Nanobody design against a Vibrio helix-turn-helix regulator

The target is a helix-turn-helix transcriptional regulator from Vibrio, possibly a single domain of the full protein. Its site combines helical surfaces with neighboring loops and mixes hydrophobic and charged side chains.

Target sequence: MLVNQNPKGGFGYLFPELTEKQYFVLMHFSNGTAIQQIANMSGVSEPAIRKQMDAIRTKYDCASSSDLRSIYISRTNTAIGEAIFHLMPIK

Starting nanobody: QVQLVESGGGLVQPGGRLRLSCAASGFTSSLLYMQWYRQSPGTERELVAAINSSGSSIDYGDSVKGRFTISRDNAKTTVYLEMNSLKPEDTATYYCSATSVYRLYWGRGTQVTVSS

Modelled complex:
């Protein structure tokens, strides 16, 4: 299995099921950025951002936005932990 | 531990059909999203089809819309890919992928070859 590109940047390669726009919204939302600010950063309306979040919730069958944060944090922290373990001196 | 096992690949003539299966086992957490990707030598990996846990969200790659159908047997955590009207350009290694809250999982892949 090769990851040979990361067009989304950051942890985007961990979320192949998301579009670039969806990953951007999820990443900023999960890091505590307010919906209004995400909309401003994207040059779109707040309803457009909420529509993107609804699409993400549908992909994951989630009932709430807090579930989305949990998914993002759990997946990224797991990847970080695994990466750090591979860098640790053994013995 | 989570294991994804693909099956159903093989050699088929143009216009033929195949059914791929991906059996998921060893889960300690729910699978949120399951996908099929394919890759030919010298190309980037391409989304073929994807389905969420409930089946309410289904996506297809543009090149396979209308010819391929993804479905899911939630009782057995198995995902299927029905491939109809196969073309030589569908020749690739097909990989099953699954996401949980914690991780992205990949299968080892199954070869599909469409040739006279």
């Amino acid at each position: 299995m090769l990851v040979n590109q990361n067009p989304k940047g950051g942890f985007g390669y961990l979320f192949p099921e998301l579009t670039e726009k969806q990953y951007f919204v999820l990443m900023h939302f999960s890091n505590g950025t307010a919906i209004q600010q995400i909309a401003n950063m994207s040059g779109v309306s707040e309803p457009a951002i909420r529509k993107q979040m609804d699409a993400i919730r549908t992909k994951y069958d989630c009932a709430s936005s807090s579930d989305l944060r949990s998914i993002y944090i759990s997946r990224t922290n797991t990847a970080i932990g695994e990466a750090i373990f591979h860098l640790m001196p053994i013995k | 531990q989570v294991q994804l096992v693909e099956s159903g690949g093989g050699l088929v003539q143009p216009g033929g059909r195949l059914r791929l299966s991906c059996a998921a086992s060893g889960f300690t957490s729910s699978l949120l999203y399951m996908q099929w990707y394919r890759q030919s030598p010298g190309t980037e990996r391409e989304l073929v089809a994807a389905i969420n846990s409930s089946g309410s969200s289904i996506d297809y790659g543009d090149s396979v819309k209308g010819r391929f159908t993804i479905s899911r047997d939630n009782a057995k955590t198995t995902v299927y890919l029905e491939m109809n009207s196969l073309k030589p350009e569908d020749t690739a290694t097909y990989y099953c992928s699954a996401t949980s809250v914690y991780r992205l999982y990949w299968g080892r892949g199954t070869q599909v070859t469409v040739s006279s």

All structures here are computed, and every verdict on binding is a prediction drawn from a modeled interface, not a measurement. Numbering runs sequentially along each chain and follows no antibody scheme.

In the starting model, the nanobody's CDR1 lies against target Glu17, Lys59, Tyr60 and Ile71, CDR2 meets Thr58, Lys59 and Asp61, and CDR3 reaches Pro16, Ile71, Ser74, Arg75 and Glu82. Every change below is in the nanobody, and each mutant is compared with the parent, the best design up to that point.

Changing tyrosine 33 to phenylalanine in CDR1 and serine 54 to asparagine in CDR2 is predicted to destabilize the complex. In the parent, Tyr33 rests against target Glu17 and Lys59, and Ser54 hydrogen-bonds to target Asp61 through both backbone and side chain. The mutant cannot be placed reliably. Phenylalanine keeps the bulk but removes a hydroxyl beside charged residues, while asparagine may be too long for the serine's bond, so either could be responsible.

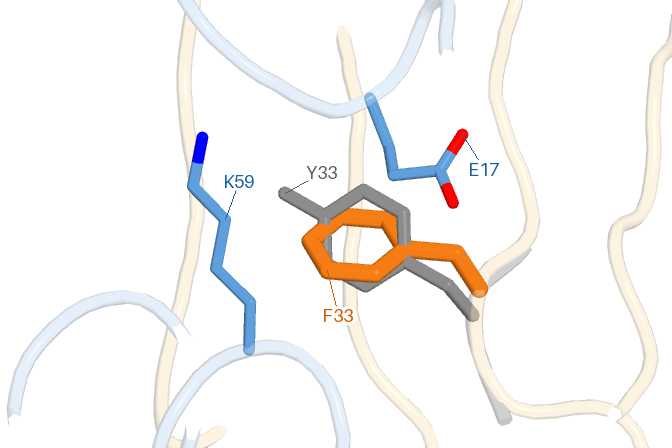
Tyrosine 33 to phenylalanine beside target Glu17 and Lys59, with the old side chain gray, the new one orange and the target's residues blue. Each close-up shows one of several predicted models, with close polar atoms joined by dashes; the description keeps to bonds found in a majority of the models.

Serine 54 to threonine, with threonine 99 to leucine in CDR3, also gives a complex predicted to be less stable. Again no dependable binding mode emerges. Threonine retains a hydroxyl for target Asp61 but adds a methyl that may crowd it. Leucine puts a larger, nonpolar group where Thr99 sits against target Arg75.

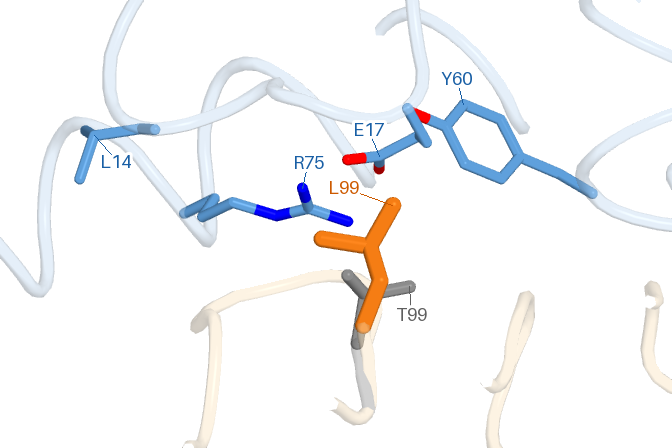
Threonine 99 to leucine, laid onto the parent's pose, with target Leu14, Glu17, Tyr60 and Arg75.

With serine 53 to asparagine in CDR2 and valine 101 to asparagine in CDR3, predicted stability stays about level. Position 53 still bonds to target Asp61 through its backbone, which any ordinary side chain leaves available. Asn101 gives up the valine's packing on target Ile71 and its backbone bond to Arg75, but the nanobody's Thr99 gains a hydrogen bond to Arg75, perhaps compensating. The parent stays.

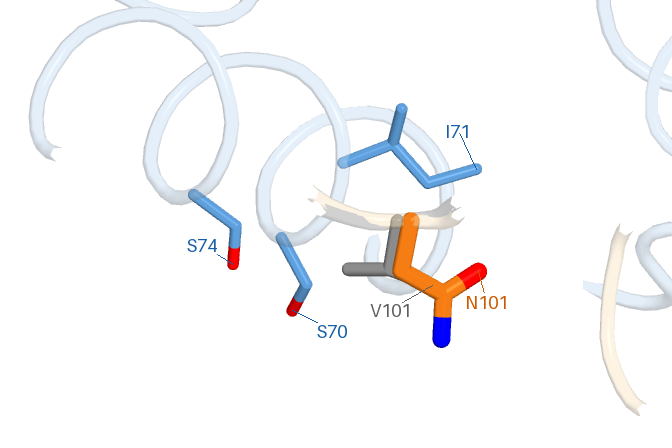
Valine 101 to asparagine near target Ser70, Ile71 and Ser74.

Tyrosine 33 to serine, made alone, is predicted to stabilize the complex. The serine stays against target Glu17 and no longer reaches Lys59. Meanwhile the nanobody's Thr99 and framework Tyr37 pick up packing on target Pro16, and Thr99 hydrogen-bonds to Glu17. Removing the ring probably lets this face of the nanobody settle closer to the target loop. This mutant becomes the parent.

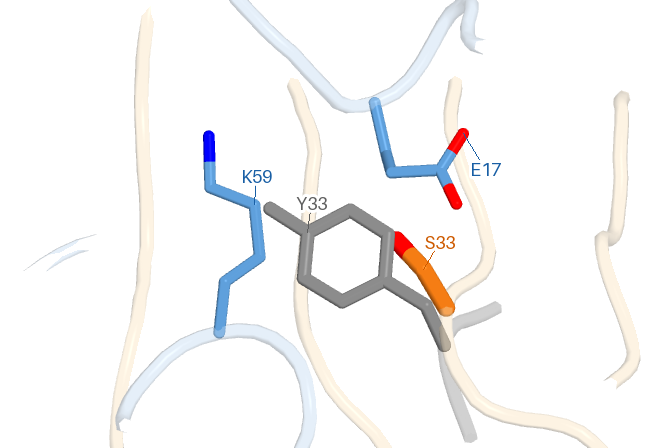
Tyrosine 33 to serine with target Glu17 and Lys59.

Two CDR3 changes, serine 100 to aspartate and arginine 103 to glutamine, leave the predicted stability essentially unchanged. Asp100 keeps the backbone bond to target Arg75. Gln103 trades the arginine's salt bridge with target Glu82 for contact with Thr78. Elsewhere, new hydrogen bonds to target Glu17 and Arg75 come with lost packing on Tyr60 and Leu14, and these shifts may cancel. Neither change is kept.

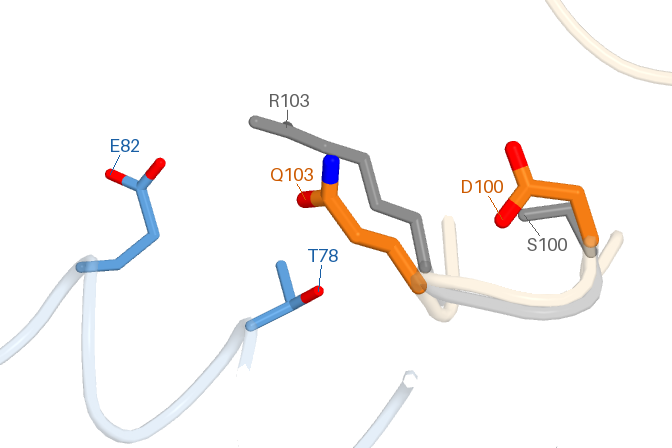
Arginine 103 to glutamine and serine 100 to aspartate, with target Thr78 and Glu82.

Glutamine 35 to glutamate in CDR1, with serine 56 to alanine in CDR2, is predicted to destabilize the complex sharply. The parent's Gln35 lies against target Glu17, whereas Ser56 only grazes target Thr58 and Asp61. The mutant has no trustworthy pose. Repulsion between the new carboxylate and Glu17 is a plausible cause, though the glutamate is not tested alone.

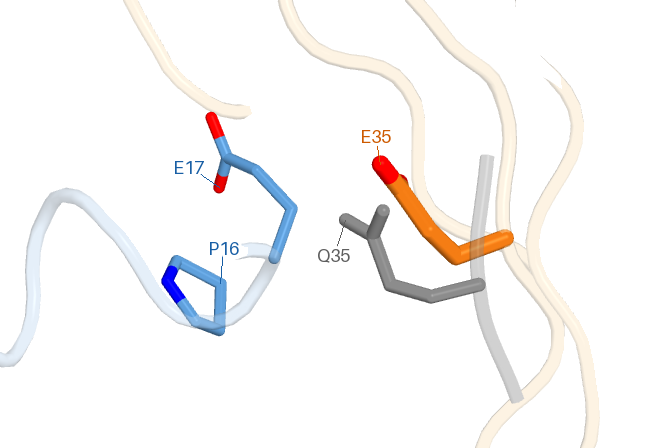
Glutamine 35 to glutamate next to target Pro16 and Glu17.

Leucine 31 to isoleucine in CDR1 and threonine 99 to serine together make little predicted difference. Neither residue at 31 holds a lasting contact with the target. Ser99 preserves the hydrogen bond to target Glu17 but, lacking the methyl, loses packing on Pro16, Glu17 and Arg75. New bonds from the nanobody's Ser33 to Glu17 and from its Tyr102 backbone to target Thr78 may make up for that. The parent is retained.

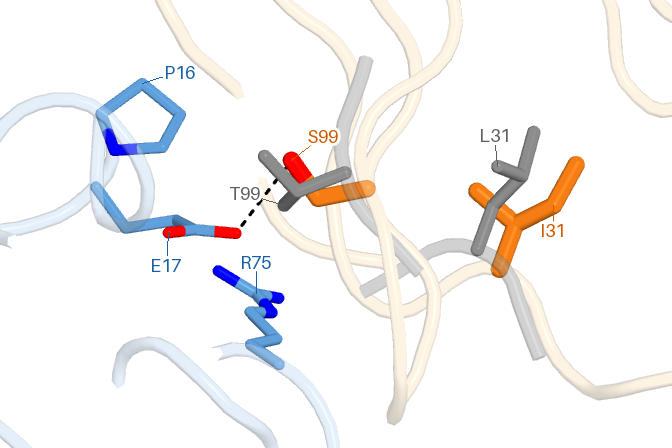
Threonine 99 to serine and leucine 31 to isoleucine, with target Pro16, Glu17 and Arg75.

For arginine 103 to glycine on its own, the prediction is a large destabilization. The salt bridge to target Glu82 is no longer possible, and the model finds no convincing placement. Yet the glutamine mutant loses that bridge at no net cost, so the likelier explanation is that glycine makes CDR3 too flexible to hold its shape.

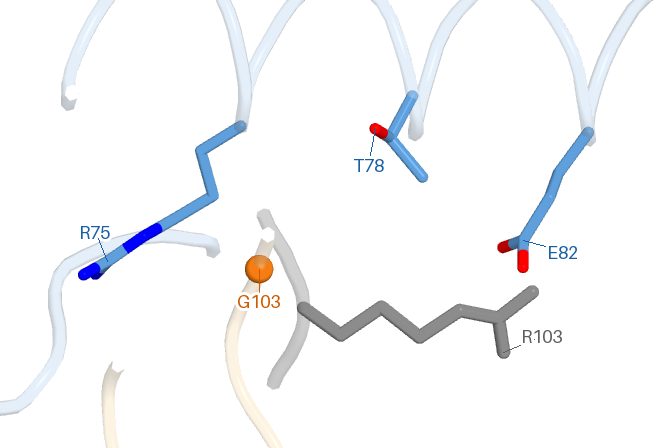
Arginine 103 to glycine near target Arg75, Thr78 and Glu82.

Leucine 32 to glutamine in CDR1 and aspartate 59 to tryptophan in CDR2 are predicted to make the complex far less stable. In the parent, Leu32 nestles against target Tyr60 and Ile71, and the nanobody's Asp59 forms a salt bridge with the target's Lys59. One change puts a polar amide on a hydrophobic patch and the other replaces a matched charge with a bulky ring. Either could explain why no reliable pose remains.

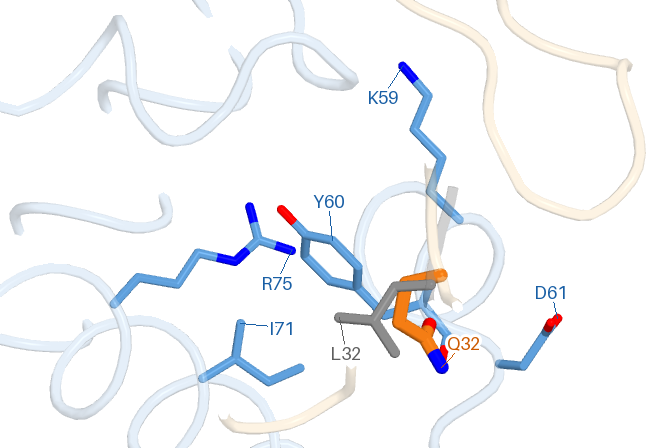
Leucine 32 to glutamine among target Lys59, Tyr60, Asp61, Ile71 and Arg75.

Serine 100 to threonine and leucine 104 to proline, both in CDR3, yield a predicted gain in stability. Thr100 maintains the backbone bond to target Arg75, and Pro104 covers target Leu14 and Pro16 as the leucine does. Framework Trp106 gains contact with Pro16, while Val101 slips off target Ile71. Both new residues restrict the backbone, so they may help set the loop in its bound shape, though their shares cannot be separated. Both carry forward in the new parent.

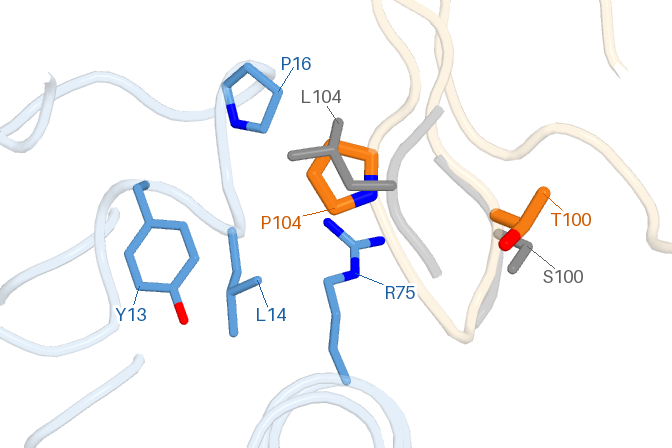
Leucine 104 to proline and serine 100 to threonine, with target Tyr13, Leu14, Pro16 and Arg75.

Tyrosine 102 to phenylalanine with arginine 103 to proline, also in CDR3, is predicted to destabilize the complex greatly. Phe102 leans on target Thr78, which the tyrosine only brushes, and Pro103 exchanges the Glu82 salt bridge for packing on target Leu14, Thr78 and Ala79. This added packing does not explain the loss. A proline directly before Pro104 may strain the loop.

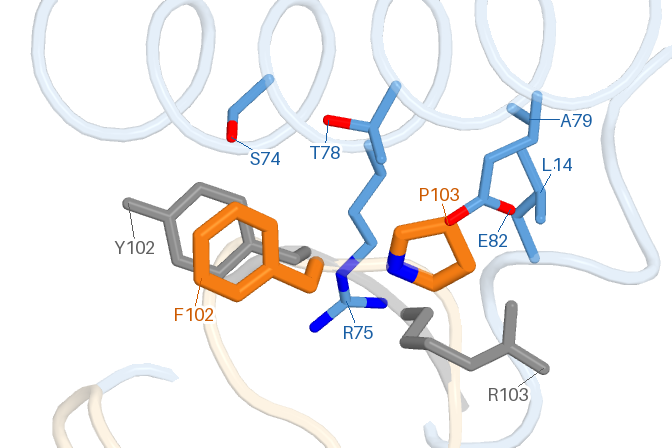
Arginine 103 to proline and tyrosine 102 to phenylalanine, with target Leu14, Ser74, Arg75, Thr78, Ala79 and Glu82.

When valine 101 to alanine accompanies arginine 103 to glycine, predicted stability falls steeply. Ala101 makes a backbone bond to target Arg75, which this parent's valine hardly reaches, and the nanobody's Ser53 and Thr99 add bonds to target Asp61 and Arg75. Gly103 loses the bridge to Glu82 and only skims Arg75. The result agrees with the single glycine mutant, suggesting that extra hydrogen bonds cannot repay a loosened loop.

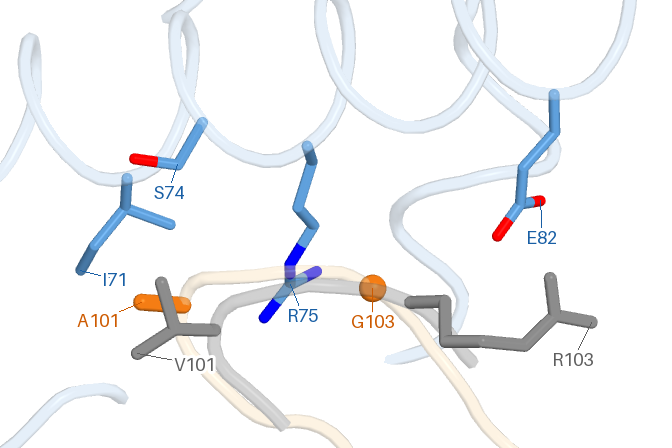
Valine 101 to alanine and arginine 103 to glycine, with target Ile71, Ser74, Arg75 and Glu82.

Leucine 32 to phenylalanine, with serine 57 to glycine in CDR2, brings a large predicted destabilization. The parent has Leu32 on target Tyr60 and Ile71 and Ser57 on target Thr58 and Lys59, but the mutant's placement is uncertain. The ring may be too large for the hydrophobic patch, or glycine may remove useful packing and slacken CDR2.

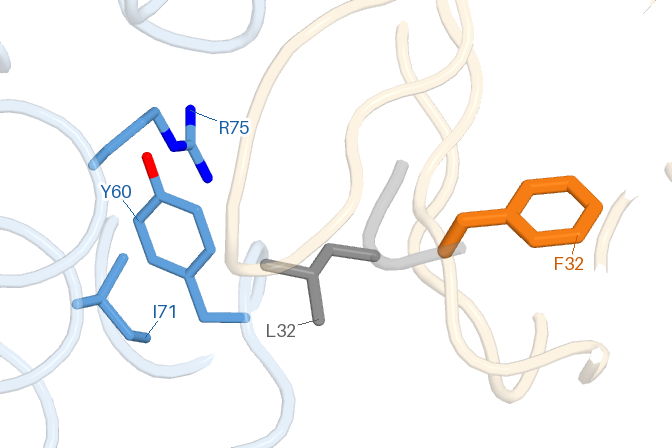
Leucine 32 to phenylalanine beside target Tyr60, Ile71 and Arg75.

Valine 101 to glutamine and proline 104 to isoleucine are predicted to destabilize the complex. Gln101 does much more than the valine, hydrogen-bonding to target Ser70 and Ser74, packing on Ile71 and Ser74, and bonding backbone to backbone with Arg75. Ile104 keeps the contacts with target Leu14 and Pro16. The contacts therefore do not account for the result, and the cost may lie in giving up proline's rigidity.

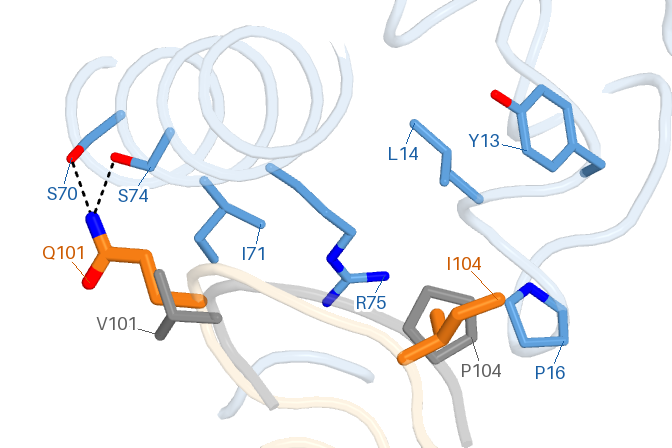
Valine 101 to glutamine and proline 104 to isoleucine, with target Tyr13, Leu14, Pro16, Ser70, Ile71, Ser74 and Arg75.

Serine 57 to glutamine plus serine 97 to leucine, at the base of CDR3, leaves the predicted complex much less stable. Gln57 keeps contact with target Thr58 but not Lys59. Leu97 presses on target Pro16 and Glu17, where the serine makes little contact. The nanobody's Ser33 and Tyr37 lose their packing on that loop, and its Asn52 loses a bond to target Asp61 as Ser53 gains one. The leucine may act as a wedge, although the glutamine could contribute.

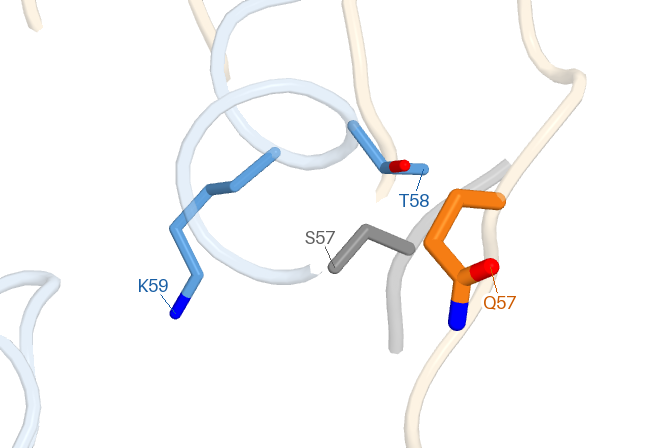
Serine 57 to glutamine with target Thr58 and Lys59.

Leucine 31 to isoleucine with arginine 103 to alanine is predicted to stabilize the complex. Ile31 again has no persistent target contact, and Ala103 gives up the bridge to target Glu82 while scarcely touching Arg75, so no new contact explains the gain. Alanine may shed a long, mobile side chain while keeping the backbone preferences that glycine and proline disturb. Neither change is isolated, and both enter the new parent.

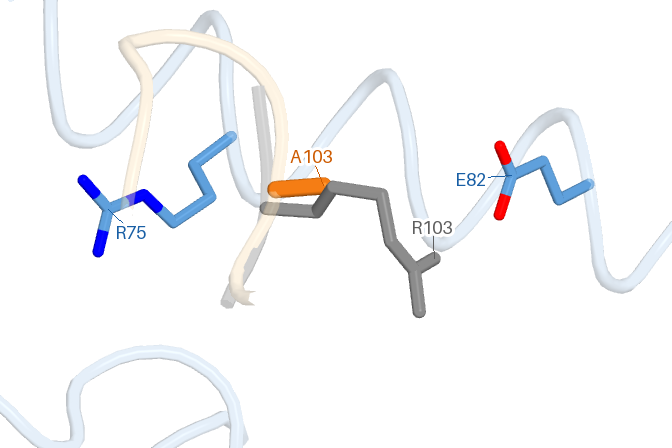
Arginine 103 to alanine near target Arg75 and Glu82.

Serine 57 to phenylalanine and tyrosine 102 to proline produce a severe predicted destabilization. In the parent, Ser57 lies on target Thr58 and Tyr102 on target Thr78, while the mutant has no well-defined binding mode. A ring at 57 may not fit, and proline at 102 could bend CDR3 beside its backbone bonds to target Arg75.

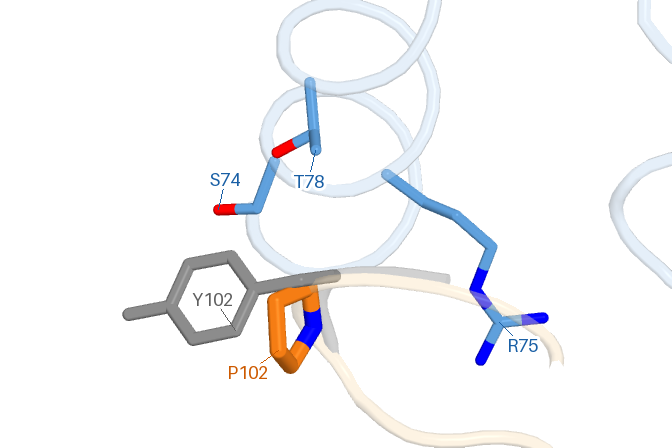
Tyrosine 102 to proline, laid onto the parent's pose, with target Ser74, Arg75 and Thr78.

The best design overall carries leucine 31 to isoleucine, tyrosine 33 to serine, serine 100 to threonine, arginine 103 to alanine and leucine 104 to proline. Its complex is predicted to be far more stable than the starting one, with moderate confidence in the modeled interface.

Final nanobody: QVQLVESGGGLVQPGGRLRLSCAASGFTSSILSMQWYRQSPGTERELVAAINSSGSSIDYGDSVKGRFTISRDNAKTTVYLEMNSLKPEDTATYYCSATTVYAPYWGRGTQVTVSS

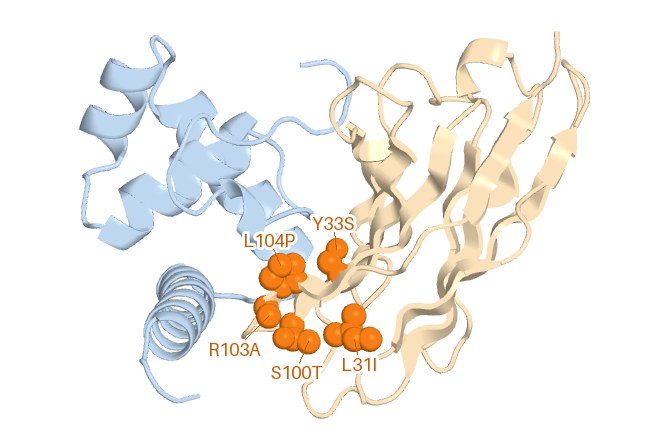
The whole final complex, with the target pale blue, the nanobody pale orange and the side chains that differ from the start as orange spheres.

Around target Leu14, Pro16 and Glu17, the predictions favor a close fit: a small serine at nanobody position 33, neutral Gln35, a hydroxyl at 99, and packing from Tyr37, Pro104 and Trp106. They favor keeping aliphatic Leu32 on target Tyr60 and Ile71. Along target Thr58, Lys59 and Asp61, the favored designs retain polar Asn52, small Ser54 and Ser57, and acidic Asp59. Support for keeping these residues comes largely from paired changes or from the modeled contacts alone.

At target Arg75 and Thr78, the predictions favor a well-shaped CDR3, with backbone bonds from Thr100 and Val101, packing from Tyr102, and alanine at 103. The salt bridge to target Glu82 appears dispensable. The clearest thing to avoid is glycine at 103. With less certainty, the predictions also argue against proline at 102 or 103, a negative charge facing target Glu17, a polar or aromatic residue at 32, and added bulk at 54, 57, 97 or 99.